The target is a bacterial Rieske domain-containing protein, possibly just one domain of it. The binder is an antibody Fv.

Target sequence: MKDGSRLNEVLLIRLESDALAPETRPYAPEGIVAYSAICTHEGCEVSAWRAEAKILECPCHASLFDPRDSARVVSGPARKRLSRLPLKIVDGALVAGGGFSGRVGFQPG

Starting design: VH: EVQLVQSGAEVKKPGASVKVSCKASGYTSKDGQFHWVRQAPGQGLEWMGRITPHDGETNYAQKFQGRVTMTRDTSISTAYMELSRLRSDDTAVYYCARNKLDYWGQGTLVTVSS VL: QSVLTQPPSVSEAPRQRVTISCSGSSSNIGRYVVHWYQQLPGKAPKLLIYYNNYRPAGVSDRFSGSKSGTSASLAISGLQSEDEADYYCAAWDSSTDGDVFGGGTKLTVL

Computed backbone of the complex, before any changes:
Amino acid sequence: MKDGSRLNEVLLIRLESDALAPETRPYAPEGIVAYSAICTHEGCEVSAWRAEAKILECPCHASLFDPRDSARVVSGPARKRLSRLPLKIVDGALVAGGGFSGRVGFQPG
Amino acid sequence: EVQLVQSGAEVKKPGASVKVSCKASGYTSKDGQFHWVRQAPGQGLEWMGRITPHDGETNYAQKFQGRVTMTRDTSISTAYMELSRLRSDDTAVYYCARNKLDYWGQGTLVTVSS
Amino acid sequence: QSVLTQPPSVSEAPRQRVTISCSGSSSNIGRYVVHWYQQLPGKAPKLLIYYNNYRPAGVSDRFSGSKSGTSASLAISGLQSEDEADYYCAAWDSSTDGDVFGGGTKLTVL
Repeated sequence: MKDGSRLNEVLLIRLESDALAPETRPYAPEGIVAYSAICTHEGCEVSAWRAEAKILECPCHASLFDPRDSARVVSGPARKRLSRLPLKIVDGALVAGGGFSGRVGFQPG
Repeated sequence: EVQLVQSGAEVKKPGASVKVSCKASGYTSKDGQFHWVRQAPGQGLEWMGRITPHDGETNYAQKFQGRVTMTRDTSISTAYMELSRLRSDDTAVYYCARNKLDYWGQGTLVTVSS
Repeated sequence: QSVLTQPPSVSEAPRQRVTISCSGSSSNIGRYVVHWYQQLPGKAPKLLIYYNNYRPAGVSDRFSGSKSGTSASLAISGLQSEDEADYYCAAWDSSTDGDVFGGGTKLTVL
């Protein structure tokens, strides 16, 4: 059982802006995206990074998420993307532009 | 330099069970699942199921539900696949693999004959 | 009965190019990444292409992958006799909640 403080864990990833999907770009200043670190399958921490292909992996059950496309699921068993934290730049500092885009953690089908 | 080493070939009679082992080396214990895939002589690859070492959670192909049991021993980085009530059409090479990574075991021939 | 459909065999002359198709559905290839495996005679399968079009270290750039809609394709250029093998596509399939393979394609270099 994950405690409530882990639900606020965030992955920050810098990507090439031209590699981002069009609907991801507005939330990713300078190519920096932010996603919940909590897997939507069963709530494990998304802690593995496939650096060559730039794919996030939850190590518990090997769900794969594409950070370039708002962390959409590219291999199961997870069924829902990671929740996105929109970012913006204010006075040269990177800040959250709002709350998570959806439910954080386990998301039934 | 991940390696998967499987137990040796087995000859079984119909009705028996077989248990194949797959030992991983090179620090794969946290980063994936073990899959079991078989290949009958002259045939293609057939996915049997997977097991997650972290929690032991399994998912079996419908065809093998009720006959296959997948287990693991995380202390020795080893996964196991047991197939029961063997029939002659279970004669195949049985592979373990990590899905989404590029590592397969060498295969274990199981021959079921009377 | 494979969930993903591949031609049973293809052949082509040395130094030419061949493509191997893999047809699926919206529950697999249409939504999820495709991997390709090479199985040389008498050997275990080996990962050849992952995430649609990435090559692991040690795999020649003569091999390439692509995906469109619910179909994927493996291309092999500059064919050599050592490319004679069986080739399998694979993907996650949400309808069976597991990984699925194509039926395999035997490549002959004539």

The site combines strand residues, including R50, I55, L64 and R72 to S75, with loops carrying E52, A53, P59 to H61, G76 and P77. Target residues have no prefix, while H: and L: mark the binder's heavy and light chains, each numbered sequentially rather than by an antibody scheme. Every structure and binding effect here is computed, not measured. Each variant is compared with the parent sequence, the best design so far.

## Variant 1: H:D31L/H:Q33V/H:D102E

H:Q33 rests on H61, while H:D31 and H:D102 make no lasting target contact. Predicted binding improves, and this variant becomes the parent sequence. H:V33 keeps the H61 contact, H:L31 grazes P59, and H:E102 forms a salt bridge with R50. Glutamate's extra reach and a more hydrophobic CDR-H1 may both help, but their effects cannot be separated.

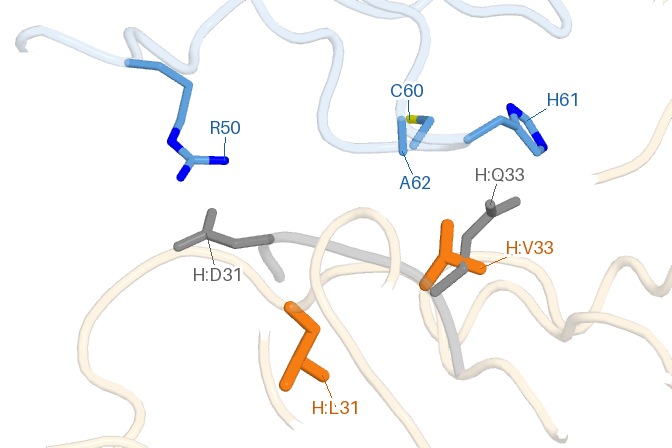
H:Q33V and H:D31L near R50, C60, H61 and A62, with old side chains gray, new ones orange and target residues blue. Dashes in these pictures mark polar contacts in a single prediction; some don't hold up in repeat predictions, and the text doesn't count them.

## Variant 2: H:H54D/L:D97E

H:H54 lies against C60, and L:D97 pairs with R79. Per the model, these substitutions probably lower affinity sharply. No reliable pose emerges. L:D97E preserves charge, so trading a ring for a carboxylate beside C60 is the likelier cause, though neither is tested alone.

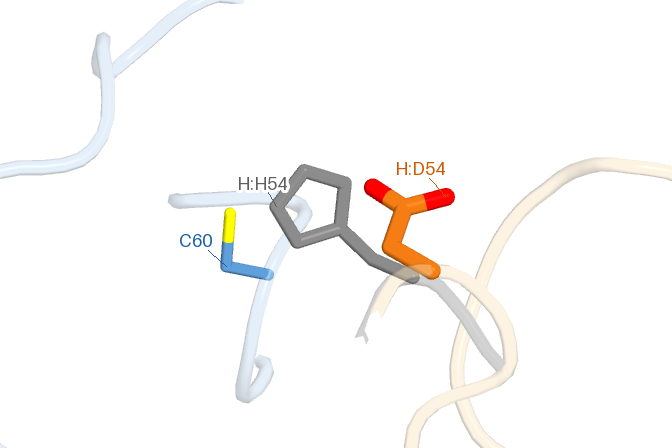
H:H54D beside C60, overlaid on the parent's pose.

## Variant 3: L:Y54H/L:R55S

In CDR-L2, L:Y54 covers E52 and A53, and L:R55 brushes E52. When introduced, the pair severely impairs predicted binding. L:H54 retains only A53, and L:S55 loses contact. Small gains at H61 and S75 apparently cannot offset leaving E52 less covered.

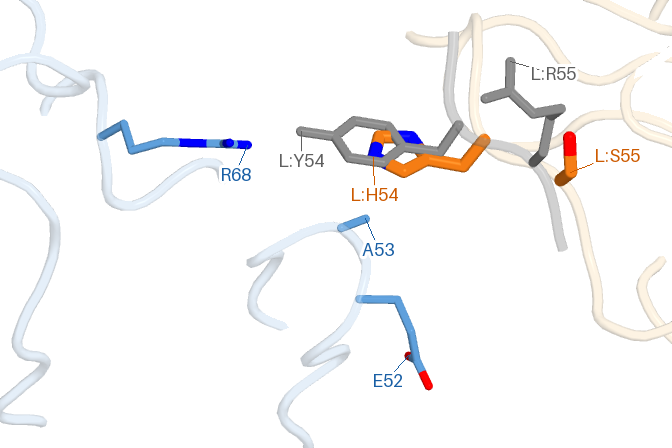
L:Y54H/L:R55S near E52, A53 and R68.

## Variant 4: L:Y50A/L:Y51T

Framework residue L:Y50 hydrogen-bonds to E52. L:Y51 hydrogen-bonds to R50 and nestles against it, A53, I55 and L64. The variant looks like a much worse binder in the model, which cannot place it confidently. Two small side chains probably cannot fill the space these rings occupy.

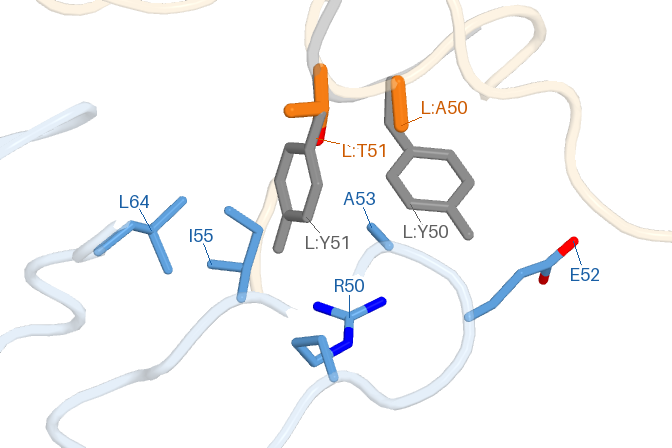
L:Y50A/L:Y51T with R50, E52, A53, I55 and L64, overlaid on the parent's pose.

## Variant 5: H:G32T/L:Y32P/L:V33A

H:G32 skims P59, L:Y32 lies over V73 and V74, and L:V33 meets V74 through both packing and a backbone hydrogen bond. Compared with the parent sequence, this set produces far looser predicted binding, with no dependable pose. Proline may distort the backbone pairing while alanine thins the packing, and threonine could crowd P59.

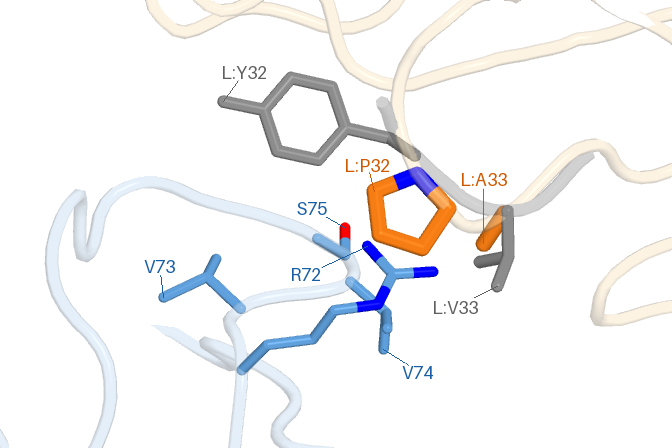
L:Y32P/L:V33A along R72 to S75, overlaid on the parent's pose.

## Variant 6: H:K100N

In CDR-H3, H:K100 lies against A62 and L64 and hydrogen-bonds to S75 and the G76 backbone. Predicted binding improves, making this the new parent sequence. H:N100 keeps only the L64 contact, so contacts do not explain the gain. Perhaps partly burying lysine's charge costs more than its hydrogen bonds repay.

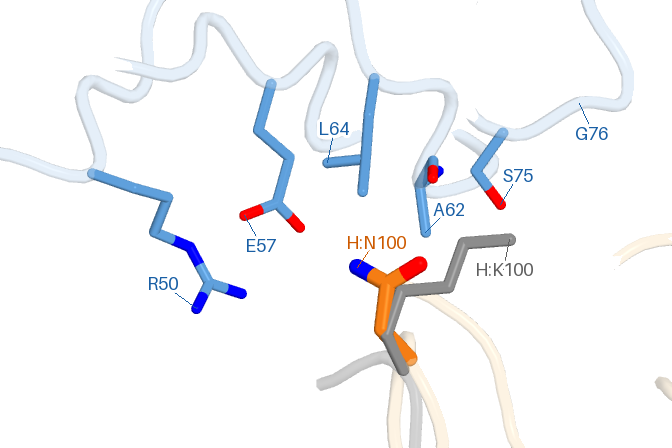
H:K100N among R50, E57, A62, L64, S75 and G76.

## Variant 7: H:N99L/L:Y54L

H:N99 lightly touches E57 and A62, and L:Y54 covers E52 and A53. The model suggests that the pair lowers affinity. H:L99 finds no partner, and L:L54 reaches only A53. H:N100 also leaves L64, and H:G32 loses a backbone hydrogen bond to P59, so either substitution could be responsible.

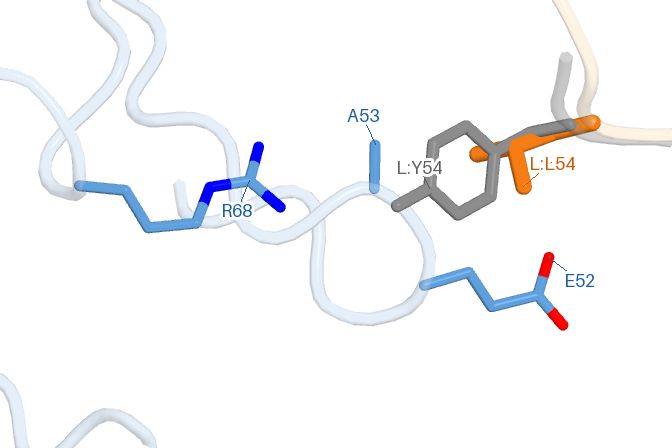
L:Y54L near E52, A53 and R68.

## Variant 8: H:T52A

H:T52, in CDR-H2, sits against H61. Introducing alanine has essentially no effect on predicted binding, and the parent sequence stays. H:A52 still touches H61, and H:R50 gains contacts with H61 and P77, while H:L31 leaves C60. Threonine's hydroxyl seems dispensable.

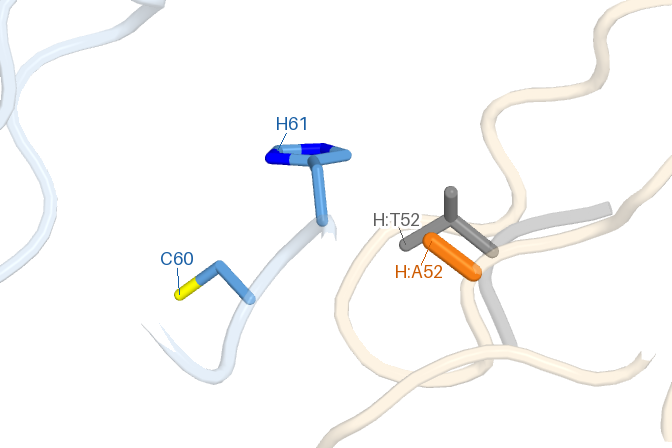
H:T52A beside C60 and H61.

## Variant 9: H:F34Y/H:D55E/L:P56A

H:D55 hydrogen-bonds to H61 and sits near the similarly charged E42, while H:F34 and L:P56 stay off the target. The variant looks like a worse binder in the model. H:E55 loses the hydrogen bond and remains near E42. The other two still touch nothing on the target, but could alter how the loops are supported.

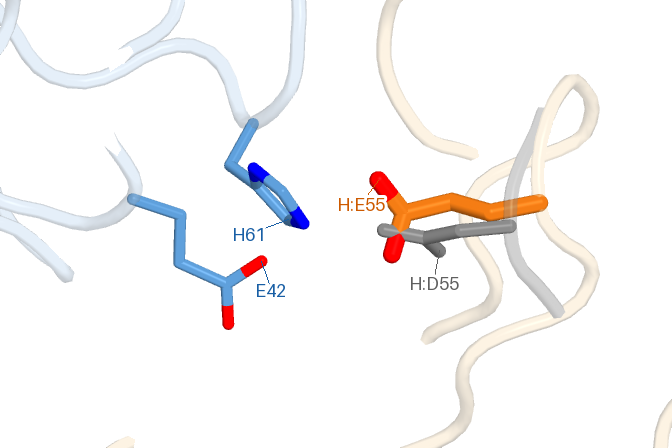
H:D55E with E42 and H61.

## Variant 10: H:T28I/H:E102D/L:V33I

H:T28 has no stable contact, H:E102 pairs with R50, and L:V33 holds V74. Together, the substitutions produce looser predicted binding. H:I28 remains uninvolved and L:I33 preserves the V74 contacts, but H:D102 hardly reaches R50. The shortened acid is the most visible suspect.

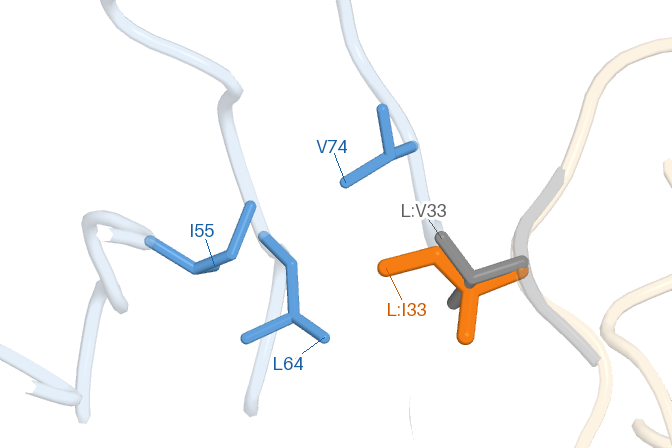
L:V33I near I55, L64 and V74.

## Variant 11: L:Y54K

This substitution alone replaces the ring covering E52 and A53. Predicted binding deteriorates steeply, and no convincing pose remains. Although lysine could in principle pair with E52, the position appears to need tyrosine's broad face, consistent with the histidine and leucine variants.

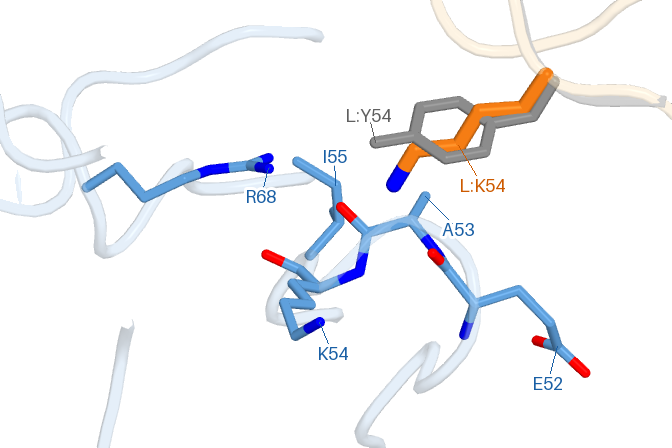
L:Y54K with E52, A53, K54, I55 and R68, overlaid on the parent's pose.

## Variant 12: H:T52M

Methionine replaces the threonine next to H61. According to the model, it probably lowers affinity greatly. H:M52 touches both C60 and H61, but the hydrogen bonds from H:G32 to P59 and H:D55 to H61 disappear. Since alanine is tolerated, the longer side chain likely pushes its neighbours out of place.

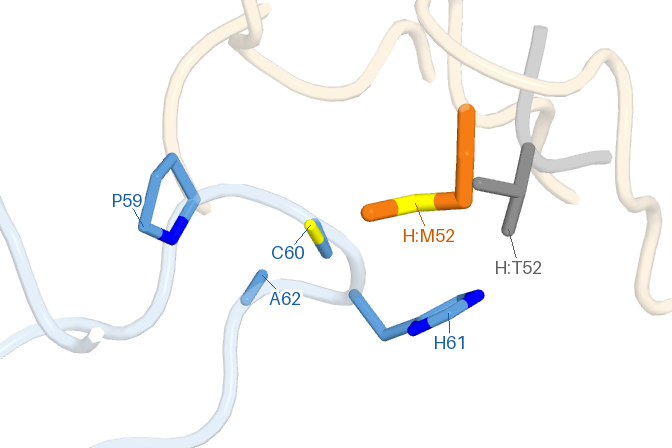
H:T52M against P59 to A62.

## Variant 13: H:D55T/L:Y54W/L:W92T

H:D55 bonds to H61 near E42, L:Y54 covers E52 and A53, and L:W92 spans S75, G76 and P77. Introducing all three badly impairs predicted binding and leaves the pose uncertain. Losing tryptophan's flat surface over the G76 loop is a plausible cause, although either other substitution could contribute.

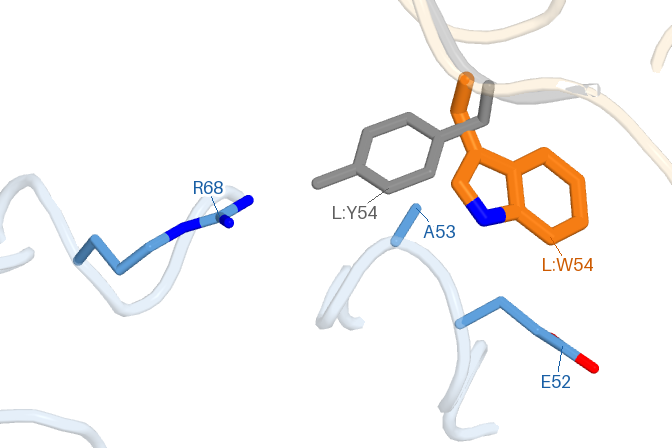
L:Y54W near E52, A53 and R68, overlaid on the parent's pose.

## Variant 14: H:G32Y/H:H54F/H:E102Q

H:G32 pairs its backbone with P59, H:H54 meets C60, and H:E102 bridges to R50. This variant looks like a far worse binder in the model. H:Y32 lies on E57 and loses the backbone bond, H:F54 stays on C60, and H:Q102 makes only a hydrogen bond to R50. Contacts shift elsewhere in the heavy chain too, suggesting that a ring in glycine's place may displace the loops.

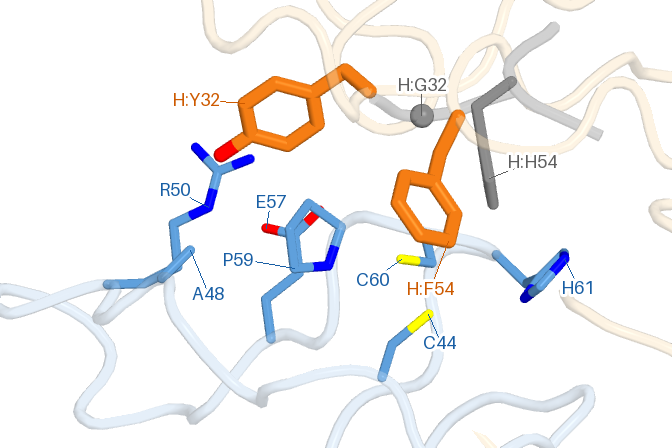
H:G32Y/H:H54F near R50, E57, P59, C60 and H61.

## Variant 15: H:T52A/H:D55E

Both original residues contact H61, with H:D55 also near E42. Their replacement produces equivalent predicted binding, so the parent sequence is kept. H:A52 just brushes C60 and H61, and H:E55 retains the hydrogen bond. Glutamate is therefore tolerable in this setting and may not by itself explain variant 9.

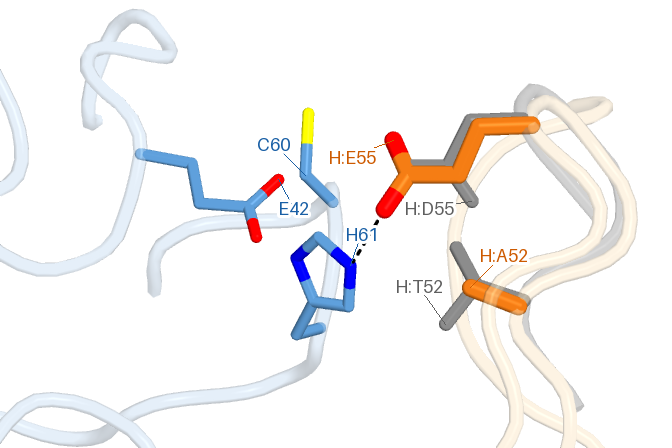
H:T52A/H:D55E with E42, C60 and H61.

## Variant 16: L:Y32W

Tryptophan replaces the CDR-L1 tyrosine lying over V73 and V74. Predicted binding deteriorates sharply, with no trustworthy pose. Aromatic character is evidently not enough, and with proline also faring poorly in variant 5, the fit may depend on tyrosine's particular shape.

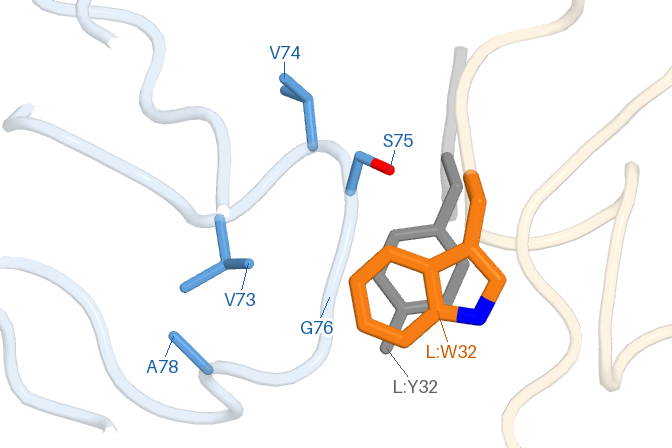
L:Y32W near V73 to G76 and A78, overlaid on the parent's pose.

## Variant 17: H:N100H

H:N100 rests on L64. Per the model, histidine probably does not alter affinity, and asparagine stays. H:H100 touches A62 and L64 and hydrogen-bonds to E57 and the A62 backbone. These extra contacts bring no clear gain, perhaps because avoiding lysine's charge matters more.

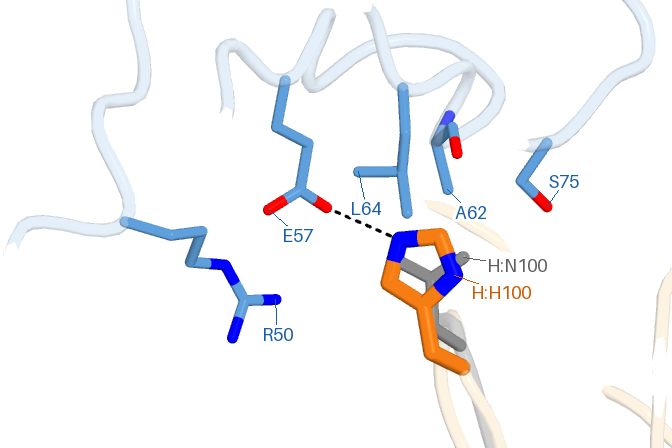
H:N100H among R50, E57, A62, L64 and S75.

## Variant 18: H:P53T/L:D99F

Neither H:P53 in CDR-H2 nor L:D99 in CDR-L3 has a persistent target contact. When introduced, the pair improves predicted binding and is carried forward. H:T53 stays off the target, and L:F99 grazes S75. H:N99 now rests on A62, and H:N100 hydrogen-bonds to S75 and the A62 backbone. Meanwhile, H:D55 and H:E57 lose their bonds to H61, and H:E102 loses its salt bridge. The benefit may be indirect, through a better-seated CDR-H3.

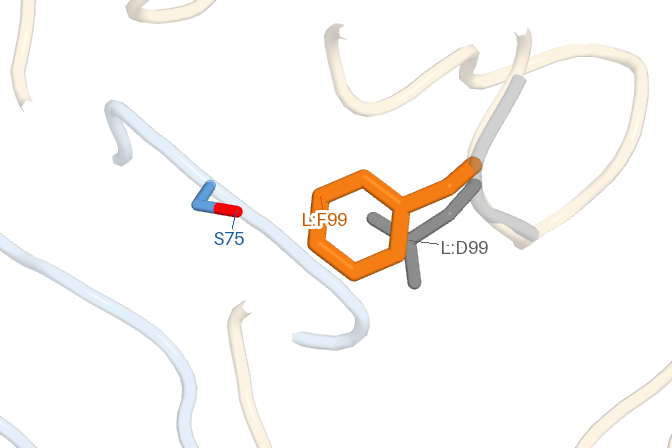
L:D99F beside S75.

## What the predictions favor

The best design carries H:D31L/H:Q33V/H:P53T/H:K100N/H:D102E/L:D99F. Its modelled interface is confident, and its predicted binding is far better than the starting design's.

Final design: VH: EVQLVQSGAEVKKPGASVKVSCKASGYTSKLGVFHWVRQAPGQGLEWMGRITTHDGETNYAQKFQGRVTMTRDTSISTAYMELSRLRSDDTAVYYCARNNLEYWGQGTLVTVSS VL: QSVLTQPPSVSEAPRQRVTISCSGSSSNIGRYVVHWYQQLPGKAPKLLIYYNNYRPAGVSDRFSGSKSGTSASLAISGLQSEDEADYYCAAWDSSTDGFVFGGGTKLTVL

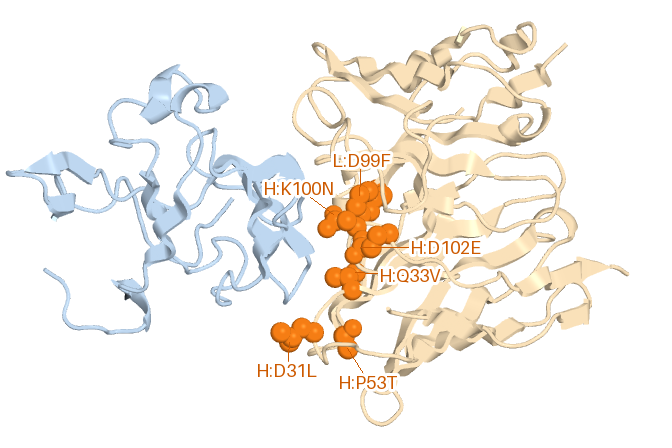
The final complex, with the target pale blue, the binder pale orange and side chains that differ from the start as orange spheres.

On the light chain, the predictions favor keeping the aromatics: L:Y32 on V74, L:Y51 against R50, A53, I55 and L64, L:Y54 over E52 and A53, and L:W92 across S75 to P77. The evidence is firmest for L:Y32 and L:Y54, where single substitutions are very costly. Backbone hydrogen bonds from L:R31 to R72 and L:V33 to V74 complete this side.

Around P59 to H61, the predictions favor hydrophobic H:L31 and H:V33, glycine at H:32, a small side chain at H:52 and the original H:H54, although only H:52 is tested alone. Near A62, L64 and S75, H:100 suits asparagine or histidine better than lysine.

Charge pairing is less decisive, since the best design lacks the R50 salt bridge and leaves acids near the target's E42 and E57. The main things to avoid are replacing the contact tyrosines, even with other rings, and adding bulk beside the P59 to H61 loop.